Notes on a nanobody against an MqsR family toxin

The target is a type II toxin-antitoxin system MqsR family toxin from Bacillales, and the sequence shown may be one domain of it.

Target sequence: MSLSLQQQLLEFVKKDQVKKFLDRLRKLDVTFTFDREDESRNRDTMTKLGLMETKEVYDIIRILEYTDYSSGPEENTSPYAPKFFKDGEVWKFGKVVKGLVELEVYIKVCFKEHKGKGYTACISFHEPHSKINYPLK

Starting nanobody, numbered sequentially along the chain: QVQLQESGGGLVQAGGSLRLSCVASGRISSTSIMVWFRQAPGKERKFVAAIFPGGSTFAESVKGRFTISRDNAKNTVHLQMNSLKPEDTAVYYCHSHDNSTGDDYWGKGTQVTVSS

The predicted pose of the binder on its target:
Amino acid sequence: MSLSLQQQLLEFVKKDQVKKFLDRLRKLDVTFTFDREDESRNRDTMTKLGLMETKEVYDIIRILEYTDYSSGPEENTSPYAPKFFKDGEVWKFGKVVKGLVELEVYIKVCFKEHKGKGYTACISFHEPHSKINYPLK
Amino acid sequence: QVQLQESGGGLVQAGGSLRLSCVASGRISSTSIMVWFRQAPGKERKFVAAIFPGGSTFAESVKGRFTISRDNAKNTVHLQMNSLKPEDTAVYYCHSHDNSTGDDYWGKGTQVTVSS
Repeated sequence: MSLSLQQQLLEFVKKDQVKKFLDRLRKLDVTFTFDREDESRNRDTMTKLGLMETKEVYDIIRILEYTDYSSGPEENTSPYAPKFFKDGEVWKFGKVVKGLVELEVYIKVCFKEHKGKGYTACISFHEPHSKINYPLK
Repeated sequence: QVQLQESGGGLVQAGGSLRLSCVASGRISSTSIMVWFRQAPGKERKFVAAIFPGGSTFAESVKGRFTISRDNAKNTVHLQMNSLKPEDTAVYYCHSHDNSTGDDYWGKGTQVTVSS
């Protein structure tokens, strides 16, 4: 099997995985909890965009498309992750968000299923420090 | 370095069932994608099924007949093959892809032969 064929098959599987994850965020009783761990950076980005409440950030996360995918899922190893999410998974996305200005935003979420319910914490919602890669775009 | 070993192949009559297992020699990340491929004689290796956190994906030719499951505690993935057809005859390969490291691991394959 050629490397190109293997890469194409892995992209197909990753695309399906990302679509299913995003469907769960939209369709399950998912409770969003905005994590204040990286608060100043997240707040600066929210201010530039004119987003007043964390609900507006969560609404943006709910409309992510598979083409916004950057990396993951990865096991959560962050020392800054909320305790509840230590055994969860980490997903990274990028999205051009239109508010008072238009910004490319780096988005990092923790996700965990607990007792049949999905939970998420947004750790990062800020302008990127380095180029965001979009392997499914 | 992780090594994958498939088992459970053999000869079965059409309409029968087989259960393939893939055991890893070490810990596989719970976020890894585990994939089954198959290769018929003289043909290219083809996707059969994958399992990952939150779901599974199947090739159209096996949907409804095959199921896939994973036991992270035992580092094992299973492929349950029901309603087998002669067209399912192939060597079946287990593959692991680690999202964090990009590492790929392959098993050596197990032969499945479905007689008419």

The structures and binding effects described here are plausible, but all of them were computed and none was measured.

The first variant carried Ser29Arg, in CDR1 of the binder. In the starting design, the first reference, Ser29 hydrogen-bonded to the target's Glu75. Predicted binding was essentially unchanged, so the reference stayed as it was. Arg29 packed against Glu75 and formed a salt bridge with it, while the binder's Thr31 gave up a hydrogen bond to the backbone of Pro73. A positive side chain suits a glutamate, but here it probably just replaced one polar contact with another.

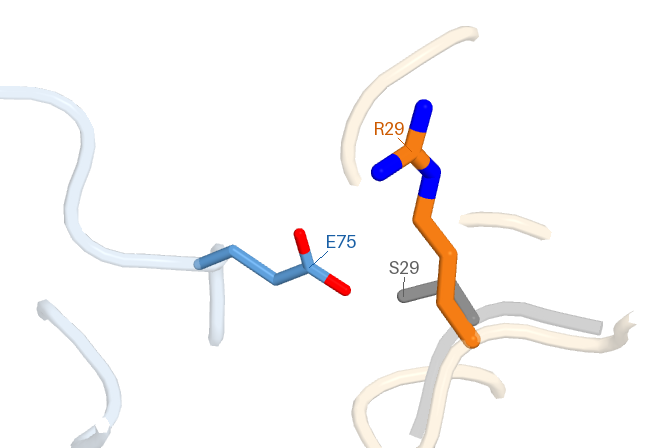
Ser29Arg beside target residue Glu75, with the old side chain in gray, the new one in orange and the target in blue. Each close-up shows one of several predicted models, with close polar atoms joined by dashes; the text follows the consensus of the predictions, so the two can differ.

The next variant tested Asp104Ile in CDR3. Asp104 had only slight contact with the target's Gln6 and Leu10. The variant was predicted to bind more tightly and became the new reference, carrying Ile104 forward. Ile104 itself made no lasting contact. Elsewhere, the binder's Val35 now packed on Leu9 and Phe37 on Leu5, while Phe37 and Arg45 let go of Met1. The contacts at position 104 do not explain the gain; perhaps removing a negative charge that had no partner helped.

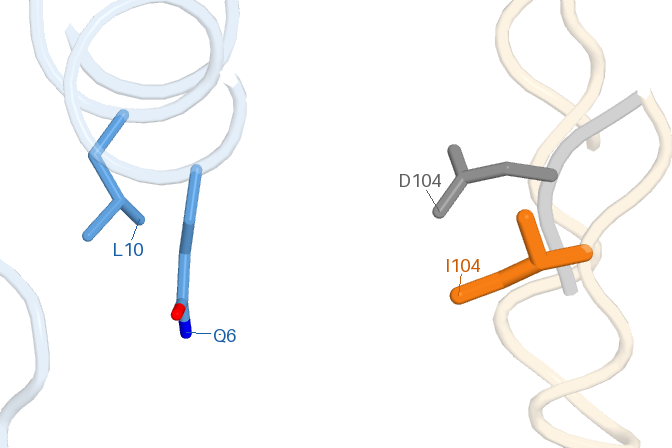
Asp104Ile near target residues Gln6 and Leu10.

Ser29Arg was then tried again, this time on the Ile104 background. Ser29 was still hydrogen-bonding to Glu75 and also packing on it. The modelled interaction was about as strong as before, and Ser29 stayed in the reference. Arg29 again made its salt bridge with Glu75, but the binder's Ser100 lost its hydrogen bond to the backbone of that same residue. As before, the added charge attraction may have been offset by a polar contact given up nearby.

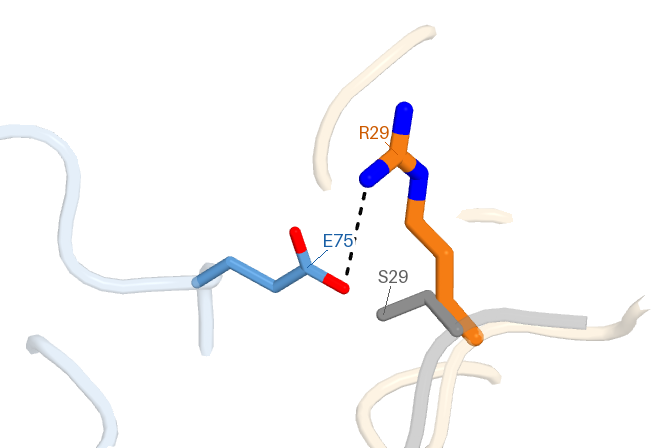
Ser29Arg beside target residue Glu75, on the Ile104 background.

The fourth variant joined two mutations, Ile33His/Phe52Thr. Ile33, in CDR1, packed on the target's Val13 and Gln17; Phe52, in CDR2, packed on Val13, Gln17 and Lys20. The variant was expected to be a much weaker binder, and the reference was kept. The model could not place this complex reliably, so no new contacts can be described. Both replacements are more polar than the originals, which probably suits Val13 poorly, but the two effects cannot be separated.

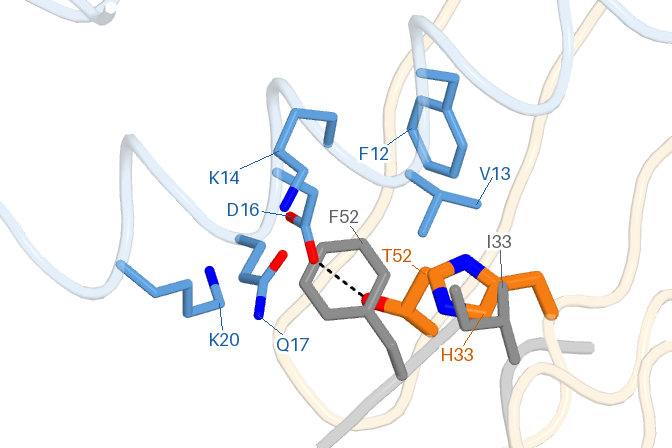
Ile33His/Phe52Thr with target residues Phe12, Val13, Lys14, Asp16, Gln17 and Lys20.

Thr31Asn came next, alone, in CDR1. Thr31 lay against the target's Pro73, Glu74 and Glu75. This single mutation was predicted to impair binding severely, so Thr31 remained. No trustworthy arrangement of the complex emerged, and the contacts of Asn31 are therefore unknown. One possible reason is that asparagine lacks threonine's methyl group, which can rest against a proline.

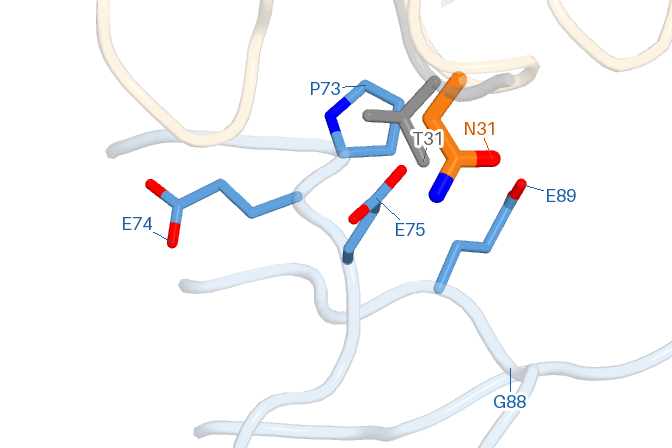
Thr31Asn laid onto the earlier design's pose, with target residues Pro73, Glu74, Glu75, Gly88 and Glu89.

Val35Tyr/Asn99Ser paired a CDR1 position with one in CDR3. Val35 packed on the target's Leu9, while Asn99 packed on Gly72 and hydrogen-bonded to the backbone of Pro73. The modelled interaction got weaker, and neither mutation was kept. Tyr35 moved to Leu10 and Val13, and Ser99 held no lasting contact. The binder's Phe47 gained Leu9 and Thr57 a hydrogen bond to Asp16, but contacts from Phe37, Glu44 and Arg45 disappeared. The shorter serine may have reached the target less well, though Tyr35 could equally be to blame.

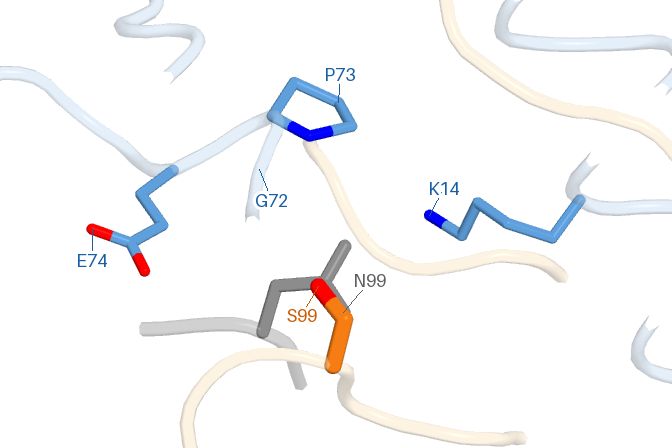
Asn99Ser, from the Val35Tyr/Asn99Ser variant, with target residues Lys14, Gly72, Pro73 and Glu74.

In the seventh variant, Ser56Tyr/Asn99Ala, one mutation fell in CDR2 and the other in CDR3. Ser56 used its backbone to hydrogen-bond to the target's Lys20; Asn99 had the Gly72 and Pro73 contacts just described. The pair was predicted to bind far more weakly, and the reference did not change. The model settled on no dependable pose. Alanine cannot hydrogen-bond through its side chain, which may have mattered, but the much larger Tyr56 may have done the harm instead.

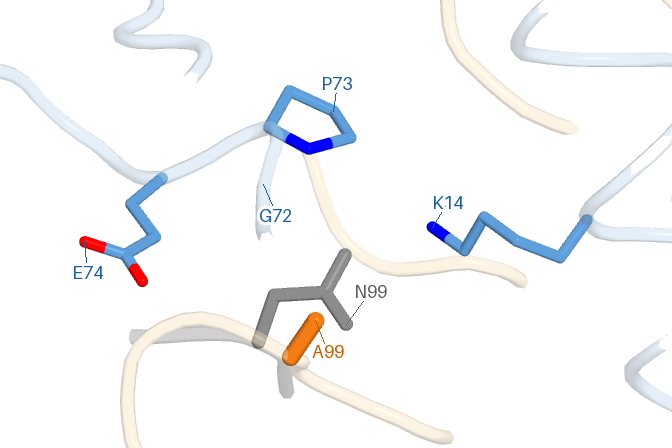
Asn99Ala laid onto the earlier design's pose, with target residues Lys14, Gly72, Pro73 and Glu74.

Ile33Ser/Ser100Arg returned to CDR1 and added a CDR3 mutation. Ile33 packed on Val13 and Gln17 of the target; Ser100 packed on Glu74 and hydrogen-bonded to the backbone of Glu75. Predicted binding strength hardly moved, and the reference stood. Ser33 made only faint contact with Val13 and Gln17, and Arg100 had no stable partner. Meanwhile the binder's Val35 packed on Val13, and Thr31 hydrogen-bonded to the backbone of Pro73. These new contacts may have made up for the smaller, more polar side chain at position 33.

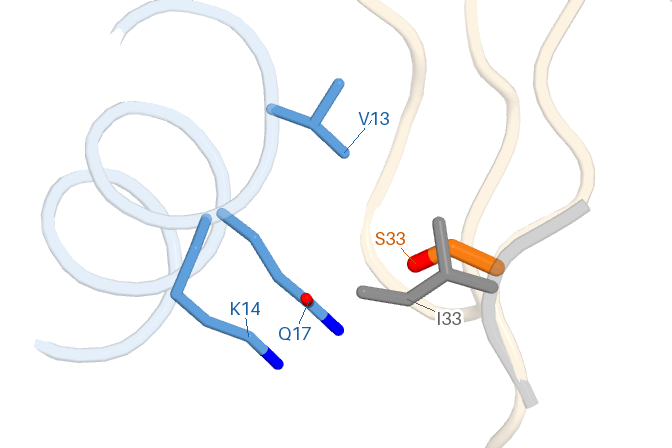
Ile33Ser, from the Ile33Ser/Ser100Arg variant, with target residues Val13, Lys14 and Gln17.

Asn99Ser/Ser100Arg changed two neighbors in CDR3. Asn99 touched Gly72 and the backbone of Pro73, and Ser100 touched Glu74 and the backbone of Glu75. The variant was expected to be a weaker binder and was not adopted. Ser99 only grazed Lys14, Gly72, Pro73 and Glu74. Arg100 still packed on Glu74 but no longer hydrogen-bonded to Glu75, although Thr31 gained a hydrogen bond to the backbone of Pro73. The lost polar contacts probably contributed, with the blame undivided between the two mutations.

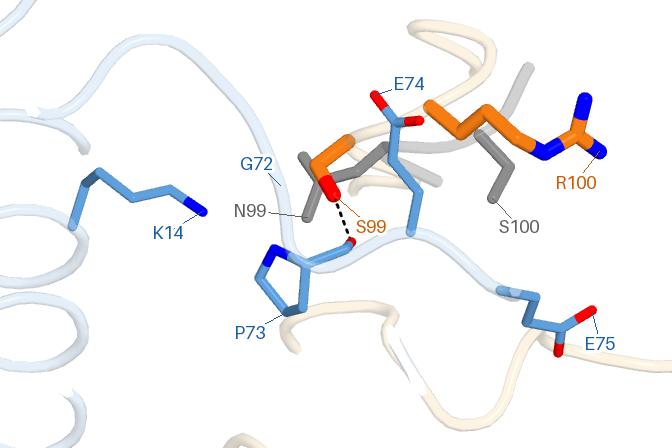
Asn99Ser/Ser100Arg with target residues Lys14, Gly72, Pro73, Glu74 and Glu75.

Ile33Phe/Asn99Tyr put aromatic side chains at two familiar positions. Ile33 was in contact with Val13 and Gln17, and Asn99 with Gly72 and Pro73. Binding was predicted to be greatly impaired, and both original residues were retained. The computed complex was too uncertain to read contacts from. Both new side chains are bulkier than the old ones, so crowding is a reasonable guess, but which position suffered is unknown.

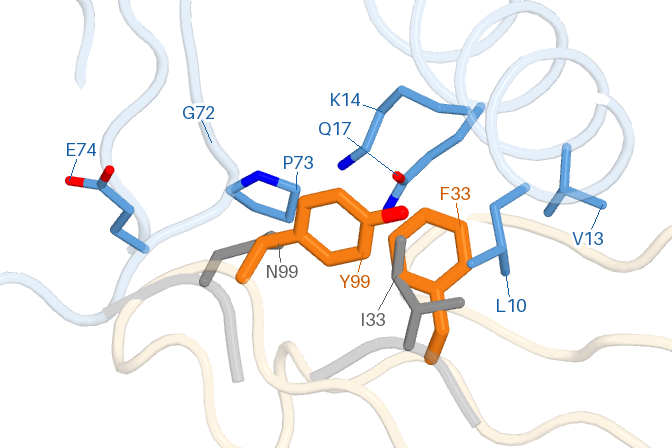
Ile33Phe/Asn99Tyr with target residues Leu10, Val13, Lys14, Gln17, Gly72, Pro73 and Glu74.

Phe52Asn/Ser100Arg combined CDR2 and CDR3. Phe52 packed on the target's Val13, Gln17 and Lys20, and Ser100 held Glu74 and the backbone of Glu75. The modelled interaction became much weaker, leaving the reference in place. Again there was no reliable pose to interpret. Asparagine is smaller and more polar than phenylalanine and has no aromatic ring to lay against Val13, a likely handicap, although Ser100Arg may also have played a part.

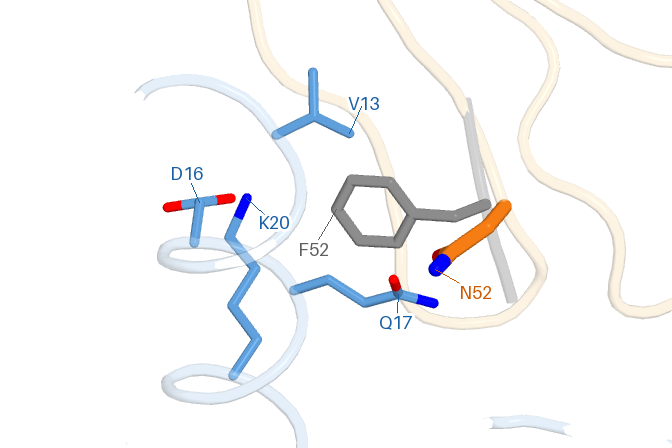
Phe52Asn laid onto the earlier design's pose, with target residues Val13, Asp16, Gln17 and Lys20.

Ser29Arg/Ile104His brought back the arginine together with a new CDR3 residue. Ser29 hydrogen-bonded to and packed on Glu75, while Ile104 had no lasting contact. This variant was predicted to improve binding, and both mutations entered the reference. Arg29 formed its salt bridge with Glu75, and His104 lightly touched Leu9. The binder's Asn99 gained a hydrogen bond to Lys14 and packing on Pro73, while Ser100 lost its hydrogen bond to the backbone of Glu75. Since Ser29Arg alone had twice made no difference, His104 or the combination may be responsible, but its slight contact does not show how.

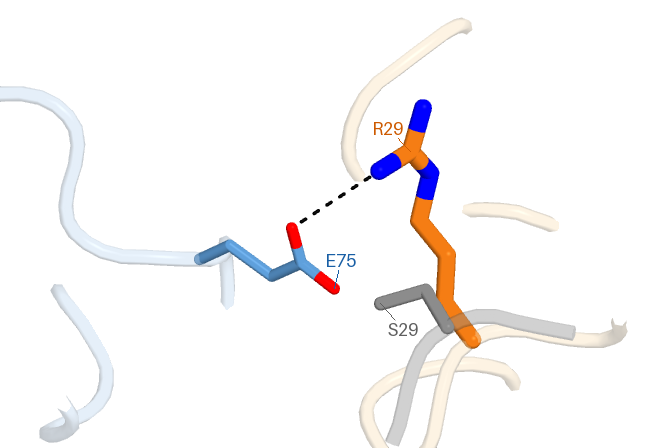
Ser29Arg, from the Ser29Arg/Ile104His variant, beside target residue Glu75.

Pro53Asn/Asn99Ser was built on that new reference. Pro53, in CDR2, scarcely met the target's Gln17 and Glu89; Asn99 now hydrogen-bonded to Lys14 and packed on Gly72 and Pro73. The variant was predicted to bind more tightly, so Asn53 and Ser99 were carried forward. Asn53 hydrogen-bonded to Glu89, which a proline side chain cannot do. Ser99 kept Lys14 and Pro73 but not Gly72. The new polar contact is a plausible source of the gain, though the mutations were not tested apart.

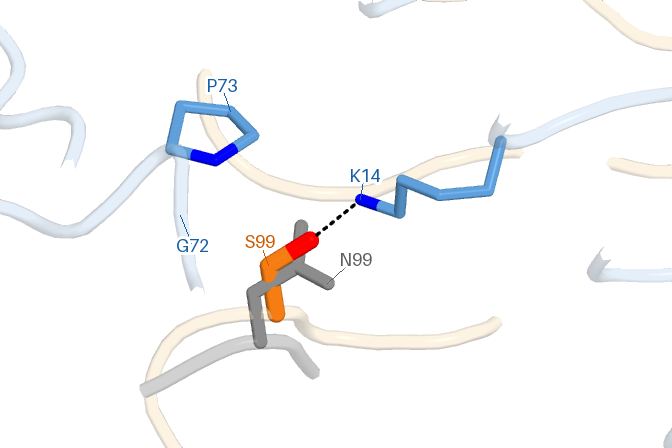
Asn99Ser, from the Pro53Asn/Asn99Ser variant, with target residues Lys14, Gly72 and Pro73.

Thr31Asp/Ser100Gly followed. Thr31 packed on Pro73 and Glu74, and Ser100 packed on Glu74 and hydrogen-bonded to the backbone of Glu75. The pair was expected to bind far more weakly, and the reference was unchanged. Asp31 and Gly100 both had only marginal contact with this stretch, and the binder's His104 came away from Met1. Aspartate brings a negative charge close to two glutamates, and glycine has no side chain to hydrogen-bond; either could have contributed.

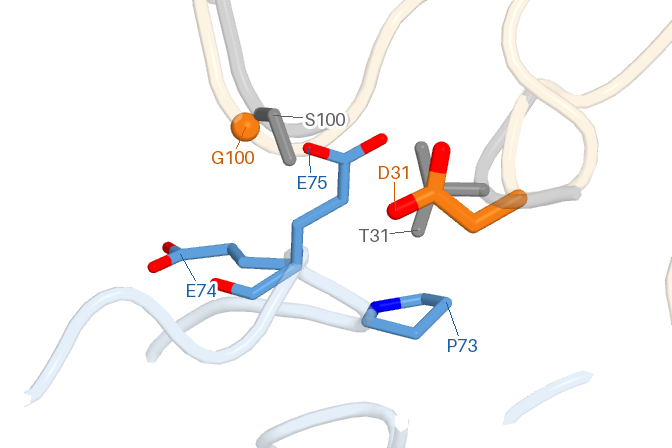
Thr31Asp/Ser100Gly with target residues Pro73, Glu74 and Glu75.

Phe52Leu/Asn53Val altered adjacent CDR2 residues. Phe52 packed on Val13, Gln17 and Lys20, and Asn53 hydrogen-bonded to Glu89. Predicted binding fell sharply, so both residues stayed. No confident model was available to show the new contacts. Leucine is nonpolar but not aromatic, and valine cannot hydrogen-bond through its side chain, so each mutation gave up something the reference had used.

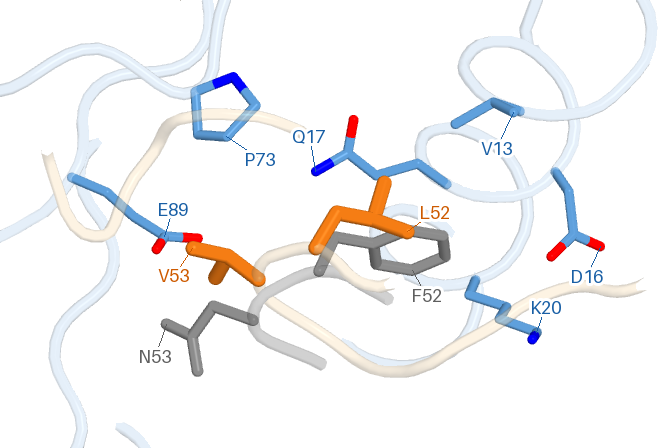
Phe52Leu/Asn53Val with target residues Val13, Asp16, Gln17, Lys20, Pro73 and Glu89.

The last variant was Asn53Val/His104Asp. Asn53 hydrogen-bonded to Glu89, and His104 packed on Met1. The modelled interaction was much weaker, and neither mutation was accepted. Val53 packed on Glu89 and hydrogen-bonded to Gln17 through its backbone, while Asp104 hardly reached Leu10. Losing the side-chain hydrogen bond to Glu89 may have hurt, as may restoring a negative charge at position 104.

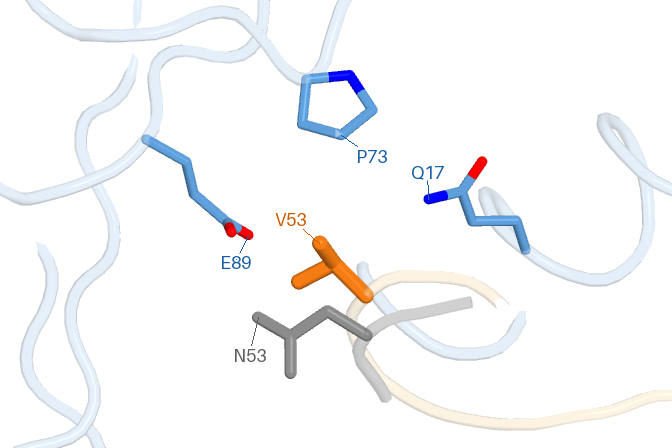
Asn53Val, from the Asn53Val/His104Asp variant, with target residues Gln17, Pro73 and Glu89.

The overall best was therefore the Pro53Asn/Asn99Ser variant. It differs from the starting design by Ser29Arg, Pro53Asn, Asn99Ser and Asp104His, and is predicted to bind far more tightly.

Final design: QVQLQESGGGLVQAGGSLRLSCVASGRIRSTSIMVWFRQAPGKERKFVAAIFNGGSTFAESVKGRFTISRDNAKNTVHLQMNSLKPEDTAVYYCHSHDSSTGDHYWGKGTQVTVSS

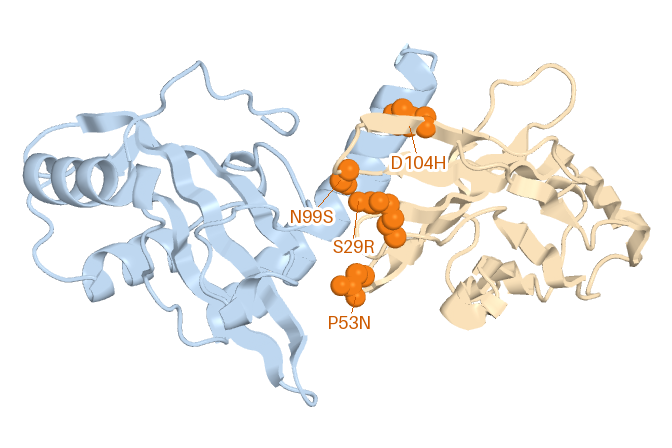
The whole final complex, with the target in pale blue, the binder in pale orange and the side chains that differ from the start as orange spheres.

For this target, the predictions favor a nonpolar center facing Val13, with polar contacts around it. Phenylalanine at 52 is the clearest preference: threonine, asparagine and leucine each came with a large predicted loss, though always beside another mutation. Isoleucine at 33 also packs on Val13. Histidine and phenylalanine there appeared in much weaker pairs, yet serine appeared in a neutral one, so this position may be more forgiving. Framework residue Phe47 adds contact with Phe12 and Val13, but was never varied.

Around the acidic stretch at Glu74 and Glu75, the predictions favor a small threonine at 31; asparagine alone was much worse, and aspartate was much worse in a pair. Arginine at 29 pairs well with Glu75, but showed no benefit by itself. Serine at 100 suits the backbone of Glu75, while arginine there gave mixed results in company. Asparagine at 53 is favored for its hydrogen bond to Glu89, and valine is best avoided. At 99, a small polar residue that reaches Lys14 seems suitable, but serine's value depended on what accompanied it. At 104, aspartate is the residue to avoid: replacing it alone helped, and bringing it back coincided with a large predicted loss.